Nanobody design against sporulation protein YyaC

The target was the sporulation protein YyaC, possibly a single domain of it, and the binder was a nanobody (VHH) of 113 residues. All structures and binding outcomes here are a model's predictions, not measurements.

Target sequence: MDILKISYNNLNAISKISEVLRDIVNEDTLIVCIGSDRVLADSLAPMIGSILEKSTIRNKIFGVLGDSIHALNLEQKIQAIKNNYPNSNIIAIDACISKISDKGTIIISNKPVKPGLGVDKKLLEVGDYSIVGIIGRNKYDIYDTSDPELILDLADVISKSLISILLEKEERMIV

Starting binder: EVQLVESGGGVVQPGGSLRLSCVASRIDVSESIMAWYRQTPGNQRDWLATIFFDDFTFYADSVKGRFTVSRDNAKNTVYLQMNSLRPEDTALYYCRDFLDSYWGQGTLVTVSS

The predicted pose of the binder on its target:
């Protein structure tokens, strides 16, 4: 079920995403970014991962530029994460094309992502919750008109929203 | 009070080379995501290249193999090396601190015979 759909360029996007994430993420939440770092369009999630890893949040981050989670290693990486953190809540981050939602839409849902690149469907569901950035309507939009500003802006909005709420929760714990 | 100052633009013949510089103040380029854009009159800015804090780079297809983004953290400077220049590369070139959305004022590159 979709909890929030919002355009990245909505003036209140970060605050609305952070408000929704308040009930979804905490200090023990694992952040799993799924995407290849080979081309800009497929690198939304590992970009977010790298930005989060550079920040001061304490959460474990999986999938960053230079150490990405992609079709060839997805099953192995996810299984290792679940084995090492069997009781942890997972929020999965991914990029998607959509014929329904406009590019630049950020979708937060209480459903796992099903990475759509060369894997069997039901066995590779990732996350208790998900954040998905819509990067195009079809694969030709991605190849021919990859919008680097869109990808980078999506990464900025999603990462700032996560950092904002996770740091807020960490500060409250210091008392 | 963040400032990004581009330089190195000028007039060059087709097939020539230029190196653009972007000197940053009040931000640390080693902690930033830096990008190069260009703009012709009446058009939107076109993205060219991005460099991440781990020197991970991305390039637009139109410049891949001809342009190289790099940085010198000691000088707090980002570079764009432009080779095999073509008349269609004529534009105003901007650098950008992407996360905080700061832009420079641009440096003009003209490629003409």
């Amino acid at each position: 079920m979709d909890i929030l759909k919002i355009s990245y360029n909505n003036l209140n996007a970060i605050s609305k995403i952070s408000e929704v994430l308040r009930d979804i993420v905490n200090e023990d939440t694992l952040i799993v970014c799924i995407g290849s770092d080979r081309v800009l369009a497929d690198s939304l999630a590992p970009m977010i991962g790298s930005i989060l890893e550079k920040s001061t949040i304490r959460n474990k981050i999986f999938g960053v530029l230079g150490d990405s989670i992609h079709a060839l290693n997805l099953e192995q990486k996810i299984q290792a994460i679940k084995n090492n953190y069997p009781n942890s809540n997972i929020i999965a981050i991914d990029a998607c094309i959509s014929k329904i939602s406009d590019k630049g839409t950020i979708i937060i849902s209480n459903k796992p992502v099903k990475p759509g690149l060369g894997v069997d469907k039901k066995l590779l569901e990732v996350g208790d919750y998900s954040i998905v950035g819509i990067i195009g309507r079809n694969k030709y939009d991605i190849y021919d008109t990859s919008d680097p500003e869109l990808i980078l802006d999506l990464a900025d909005v999603i990462s700032k929203s996560l950092i904002s709420i996770l740091l807020e929760k960490e500060e409250r714990m210091i008392v | 009070e963040v400032q990004l100052v581009e330089s190195g633009g000028g007039v060059v013949q087709p097939g020539g080379s230029l190196r653009l510089s972007c000197v940053a103040s009040r931000i640390d380029v080693s902690e930033s995501i830096m990008a190069w854009y260009r703009q012709t009159p009446g058009n939107q800015r076109d993205w060219l290249a991005t460099i991440f804090f781990d020197d991970f780079t991305f390039y637009a297809d139109s410049v891949k193999g001809r342009f190289t983004v790099s940085r010198d953290n000691a000088k707090n400077t980002v570079y764009l090396q432009m080779n095999s220049l073509r008349p269609e590369d004529t534009a105003l070139y901007y650098c950008r601190d992407f996360l905080d959305s700061y832009w420079g004022q641009g440096t003009l590159v003209t490629v003409s015979s």

Numbering runs sequentially along each chain and follows no antibody scheme. The site on the target combined a largely hydrophobic helical surface (L40, S43, M47, S50, I51, P148, L152) with loop residues (D37, V39, L65, G66) and charged side chains such as K54 and E149.

The starting binder covered much of this site with the CDR2 phenylalanines F52, F53, F56 and F58, joined by I33 of CDR1, W47 of the framework, and F98 and L99 of CDR3. Its E31 and R96 formed salt bridges with target K54 and E149, respectively. Each step below was made on the current lead, initially this design, and compared with it.

Step 1. Predicted binding verdict for F52->W + F58->G + F98->Y in the binder: greatly worsened. In the lead, F52 had rested on target M47, L65 and L152, F58 on target V39, L40, S43 and L65, and F98 on target L152 and D153. The variant could not be placed reliably, so its contacts were unknown. It enlarged one ring, deleted another and added a hydroxyl to the third, and any of these could have disturbed the fit. The starting design remained the lead.

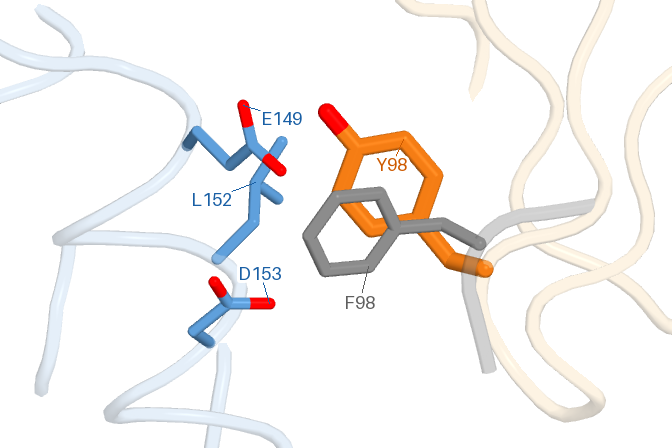
F98->Y near target E149, L152 and D153, with the variant laid onto the earlier pose; the old side chain is gray, the new one orange and the target's residues blue. Only one of the repeated predictions is pictured each time, with dashes for its possible hydrogen bonds; the description keeps to bonds found in a majority of the models.

Step 2. Put simply, F58->H + F98->W was predicted to make the binder stick to the target more tightly. The pose shifted. H58 kept contact with target V39 and L40, gave up S43 and L65, reached R38, and formed a hydrogen bond to the backbone of D37, which phenylalanine's ring cannot do. W98 left target D153 and spread over L40, P148 and L152, a nonpolar surface plausibly suited to its larger ring. Elsewhere, binder W47 gained target T145, and binder E31 traded its salt bridge with target K54 for a backbone hydrogen bond. This step could not divide the credit between the substitutions, and both were carried forward.

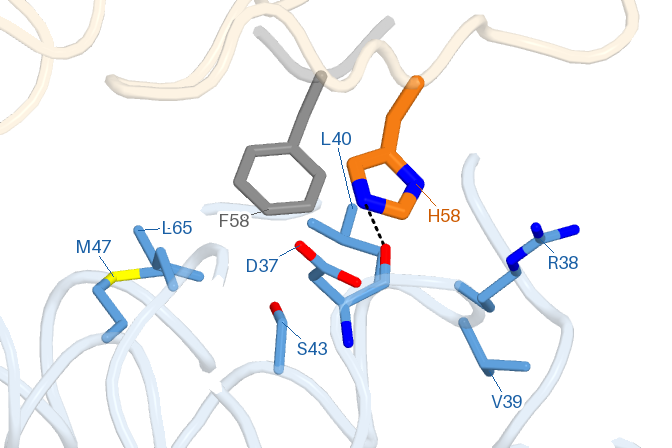
F58->H among target D37, R38, V39, L40, S43, M47 and L65.

Step 3. Variant F56->Y, modelled against the target, showed a large loss in affinity. F56 had lain against target D37 and R38. The tyrosine hydrogen-bonded to both the side chain and backbone of D37 and touched L65 and G66, but it left R38 and the pose moved. Binder W47 lost target T145, F52 lost target D37, and E31 lost its bond to target K54. The new hydrogen bonds apparently did not pay for that rearrangement, and the lead was unchanged.

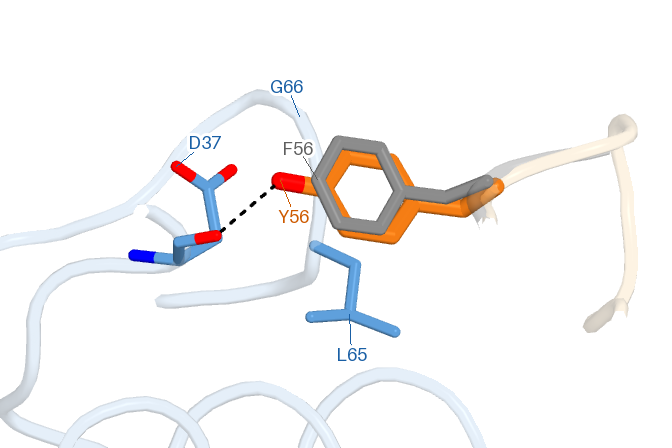
F56->Y beside target D37, L65 and G66, with the old binder laid onto the new pose.

Step 4. Much weaker binding to the target was computed for F53->D. The binder's ring had covered target S50, K54 and L65, and without it no dependable pose emerged. An aspartate might seem a natural partner for the lysine, but it probably removed useful cover from L65 while putting a charge next to a nonpolar side chain. F53 stayed.

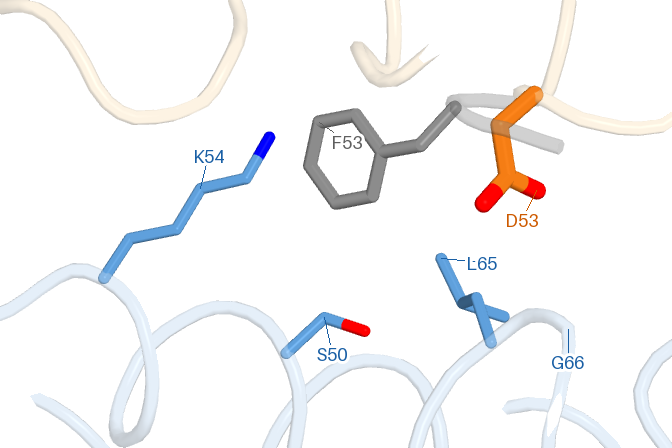
F53->D near target S50, K54, L65 and G66.

Step 5. Predicted binding to the target, given H58->L, dropped sharply. Leucine could not replace the histidine's hydrogen bond to the target D37 backbone, and contact with R38, V39 and L40 gave way to a light brush against D37, L40 and S43. The pose shifted and some starting contacts returned, including the salt bridge from binder E31 to target K54. This single substitution suggested that the position needed a ring, a polar group or both. H58 was retained.

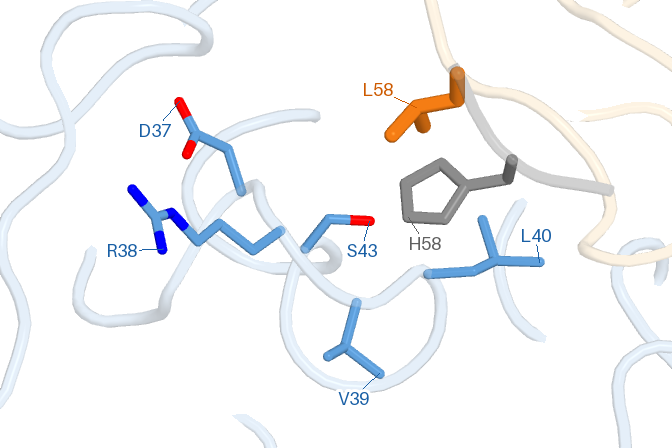
H58->L beside target D37, R38, V39, L40 and S43.

Step 6. The predicted verdict on D28->T + F56->H + D100->G was improved binding. Binder positions 28 and 100 had no lasting contact with the target before or after. H56 lay against target D37 and R38 as the phenylalanine had, and a smaller, polar ring may have suited that charged loop. Removing two aspartates could also have eased repulsion from the acidic target or altered the binder's loops. Binder F52 gained target L40, while F53 lost target S50 and E31 lost its bond to target K54. No substitution was isolated as the cause, and all three entered the current lead.

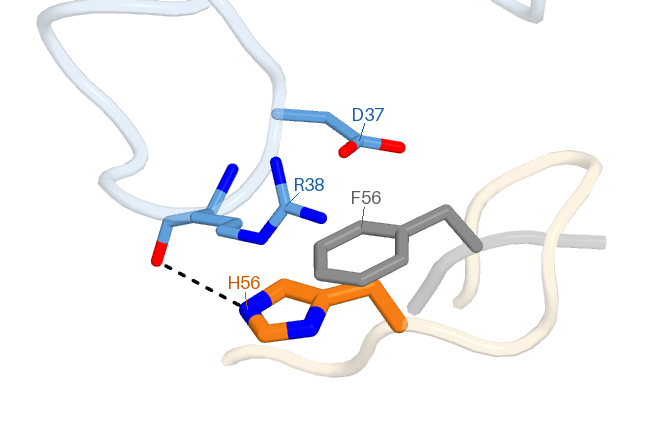
F56->H against target D37 and R38.

Step 7. In short, R96->P + L99->Y was expected to make the binder hold the target far less tightly. R96 had formed the salt bridge with target E149, and L99 had sat on target M47 and I51. The variant had no trustworthy pose. Proline removed the positive charge and would have constrained the CDR3 backbone, while tyrosine brought a bulky, polar-tipped ring to a nonpolar patch. Either could have been responsible, and neither was kept.

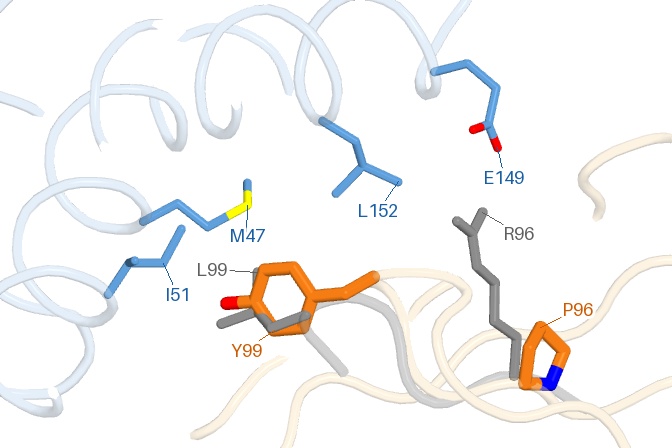
L99->Y + R96->P near target M47, I51, E149 and L152, with the variant laid onto the earlier pose.

Step 8. Modelled against the target, variant Y59->M gave a large loss in affinity. Binder Y59 had made a backbone hydrogen bond with target T145, whereas methionine made no persistent contact. Binder W47 also lost T145, and I33 lost target L65, although F53 regained target S50 and K54. The tyrosine may have helped hold this edge of the binder against the T145 loop, so it mattered despite its modest direct contact. Y59 remained in the lead.

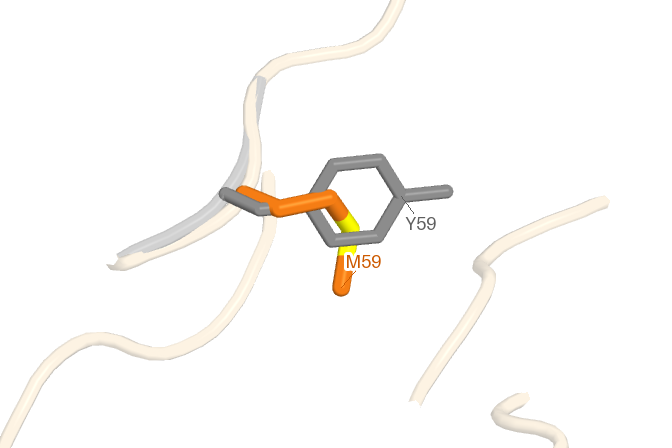
Y59->M, with the old binder laid onto the new pose and no target residue close enough to be drawn.

Step 9. The computed result for F53->E was much weaker binding to the target. In the current lead F53 rested only on target L65, yet replacing it again left the binder without a credible pose. The extra reach of glutamate over aspartate brought no rescue. Together, the two acids suggested that this spot tolerated negative charge or the loss of a ring poorly. The lead stood.

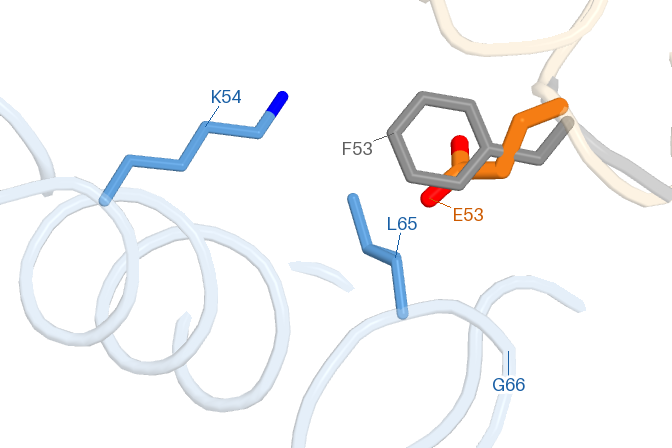
F53->E near target K54, L65 and G66, with the variant laid onto the earlier pose.

Step 10. With H58->F + W98->F, predicted binding to the target dropped steeply. Both positions had reverted to their starting residues, and the pose shifted. F58 lay on target L40 and M47, without the hydrogen bond to the D37 backbone. F98 kept target L152 and reached D156 but lost L40 and P148. The histidine and tryptophan therefore seemed to set the binder's position as a pair, though their separate roles were not resolved here. Both were retained.

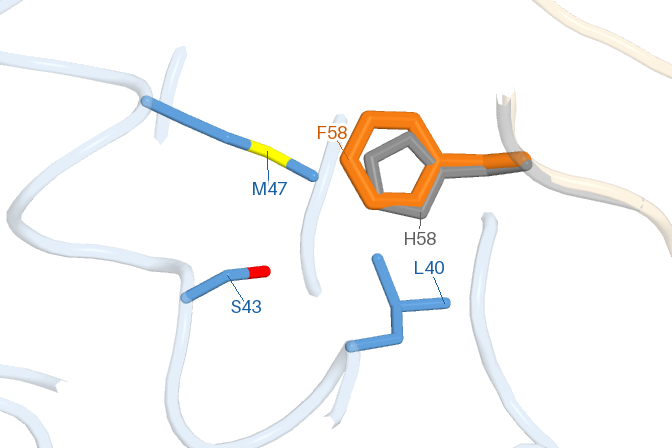
H58->F beside target L40, S43 and M47, with the old binder laid onto the new pose.

Step 11. Predicted binding verdict for W98->F alone: greatly worsened. The smaller ring left target L40 and P148 and settled on M47, I51, L152 and D156. As the pose moved, binder Y37 lost a hydrogen bond to target E149 and W47 lost target T145, while R96 gained a salt bridge with target D156. The tryptophan thus mattered even with H58 present, probably because it could span target L40, P148 and L152. This reversion was enough for a large loss, so the preceding step did not establish a cost for H58->F. W98 stayed.

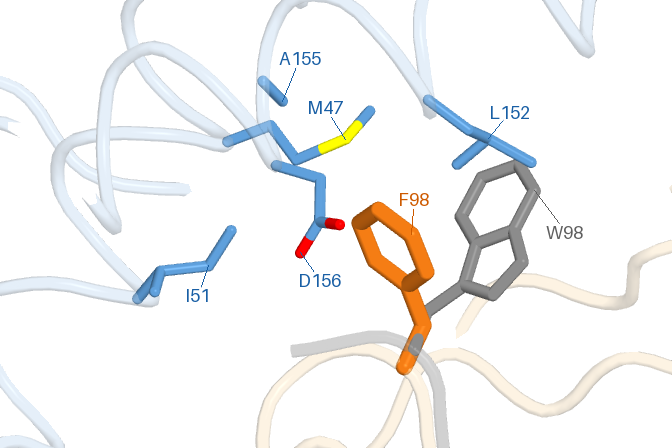
W98->F among target M47, I51, L152, A155 and D156, with the old binder laid onto the new pose.

Step 12. Put simply, I33->V was predicted to make the binder stick more tightly. Isoleucine had pressed on target M47 and L65, while valine, shorter by one carbon, only grazed L65. The gains came elsewhere: binder L99 reached target L65, binder D54 formed a salt bridge with target R38, and binder E31 recovered its backbone hydrogen bond with target K54. A small trim may have let the surrounding loops settle closer. V33 was carried into the current lead.

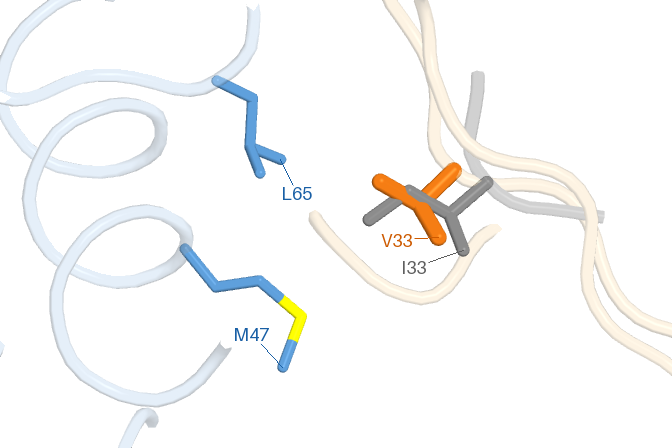
I33->V near target M47 and L65.

Step 13. Variant L99->F came out of the modelling with a large loss in affinity. Leucine had fitted against target M47, I51 and L65. The ring kept M47 and I51 but exchanged L65 for L152, and the salt bridge between binder D54 and target R38 disappeared. Both side chains are hydrophobic, so shape was the likelier problem, with a rigid ring fitting less well than a branched chain. L99 was kept.

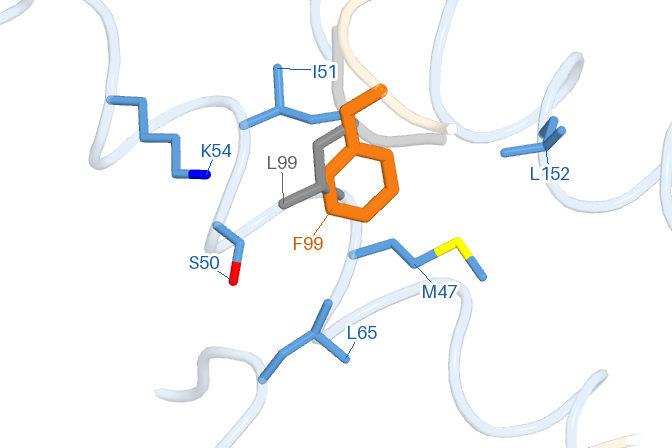
L99->F among target M47, S50, I51, K54, L65 and L152.

Step 14. Essentially unaltered binding to the target was computed for F53->H. Histidine preserved the phenylalanine's contact with target L65, also touched G66, and hydrogen-bonded to the G66 backbone. Set beside the two acids, this suggested that a largely neutral ring was what the position needed, even a polar one. The extra hydrogen bond brought no clear gain, and the lead kept F53.

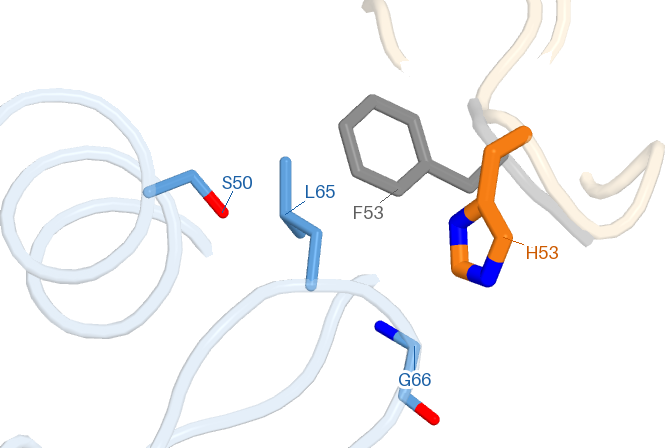
F53->H beside target S50, L65 and G66.

Step 15. Given L99->T, predicted binding to the target fell sharply. The short, polar threonine kept no regular contact with the target, leaving the leucine's partners M47, I51 and L65. Binder F52 also lost target L40, and binder D54 lost its salt bridge with target R38. Since both a larger and a smaller residue had fared poorly, the patch appeared to want a nonpolar side chain of about leucine's size. The lead was unchanged.

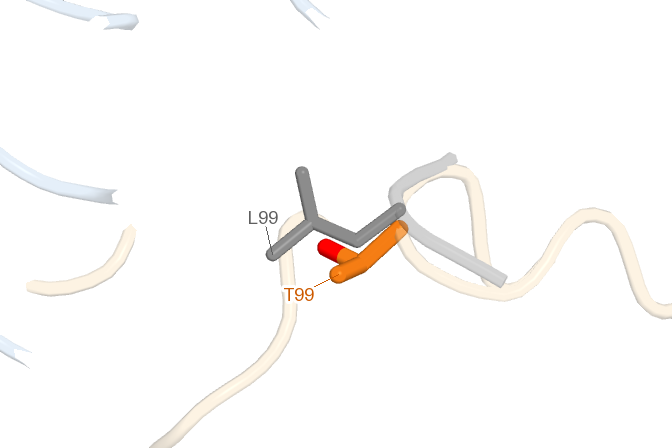
L99->T, with the old binder laid onto the new pose and no target residue near enough to be drawn.

Step 16. The predicted verdict on V33->A + H56->G was greatly worsened binding. V33 had only skimmed target L65, while H56 had lain against target D37 and R38 and, in this lead, hydrogen-bonded to R38. No reliable pose was found for the variant. Glycine removed the side chain that made those contacts and may have loosened CDR2, and alanine may have trimmed position 33 too far. The effects could not be separated, and neither substitution was adopted.

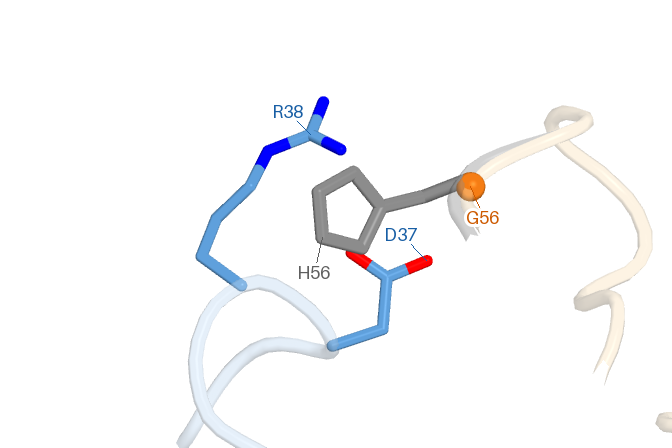
H56->G near target D37 and R38, with the variant laid onto the earlier pose.

Step 17. In plain terms, E31->D + H58->F + W98->F was expected to make the binder stick far less tightly. D31 formed a salt bridge with target K54 in place of the backbone hydrogen bond. F58 again lay on target L40 and M47 without bonding to D37, and F98 left target L40, M47 and P148, resting on L152, D153 and D156. The pose shifted, and binder W47 lost target T145. The result resembled the earlier double reversion, so it said little about D31 beyond showing no rescue. The lead stood.

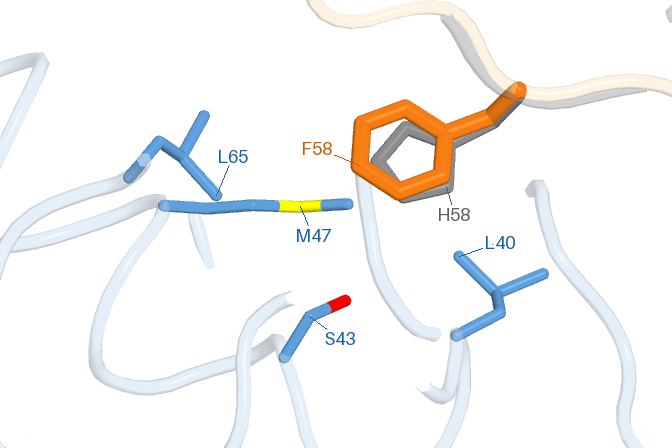
H58->F beside target L40, S43, M47 and L65, with the old binder laid onto the new pose.

The best design overall was the lead from step 12, carrying D28->T + I33->V + F56->H + F58->H + F98->W + D100->G. It was predicted to bind far better than the start, with a confidently modelled interface.

Final binder: EVQLVESGGGVVQPGGSLRLSCVASRITVSESVMAWYRQTPGNQRDWLATIFFDDHTHYADSVKGRFTVSRDNAKNTVYLQMNSLRPEDTALYYCRDWLGSYWGQGTLVTVSS

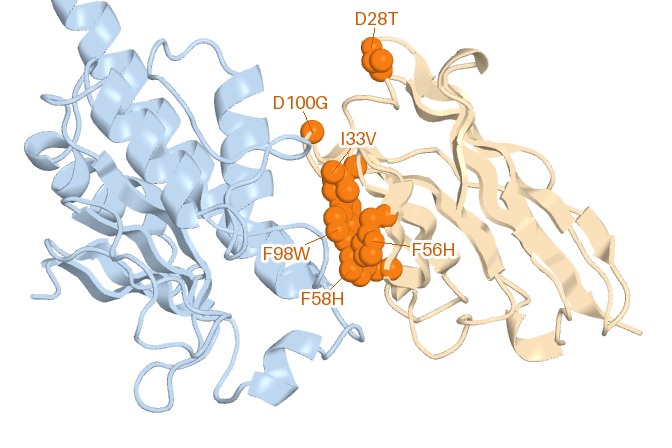
The final complex, with the target pale blue, the binder pale orange and the side chains that differ from the start as orange spheres.

On the target's hydrophobic surface, the predictions favored closely matched nonpolar side chains. Binder W98 spanned target L40, M47, P148 and L152, and binder L99 fitted target M47, I51 and L65. Binder position 53 preferred a ring on target L65, either phenylalanine or histidine, and position 33 did better with valine than isoleucine. Binder F52 and W47 also covered this surface, though neither was varied alone.

At the target's D37 and R38 loop, the predictions favored small polar rings: binder H58 bonded to the D37 backbone and binder H56 to R38, although the benefit of H56 was never isolated. Binder D54 paired with target R38 while sitting close to the like charge of target D37. Binder R96 and Y37 engaged target E149, and Y59 was worth preserving near target T145.

The predictions argued against acids at binder position 53, tyrosine at 56, leucine at 58, methionine at 59, phenylalanine at 98, and phenylalanine or threonine at 99. New hydrogen bonds or salt bridges were no guarantee of a predicted gain, and variants that moved binder W47 off target T145 consistently fared much worse.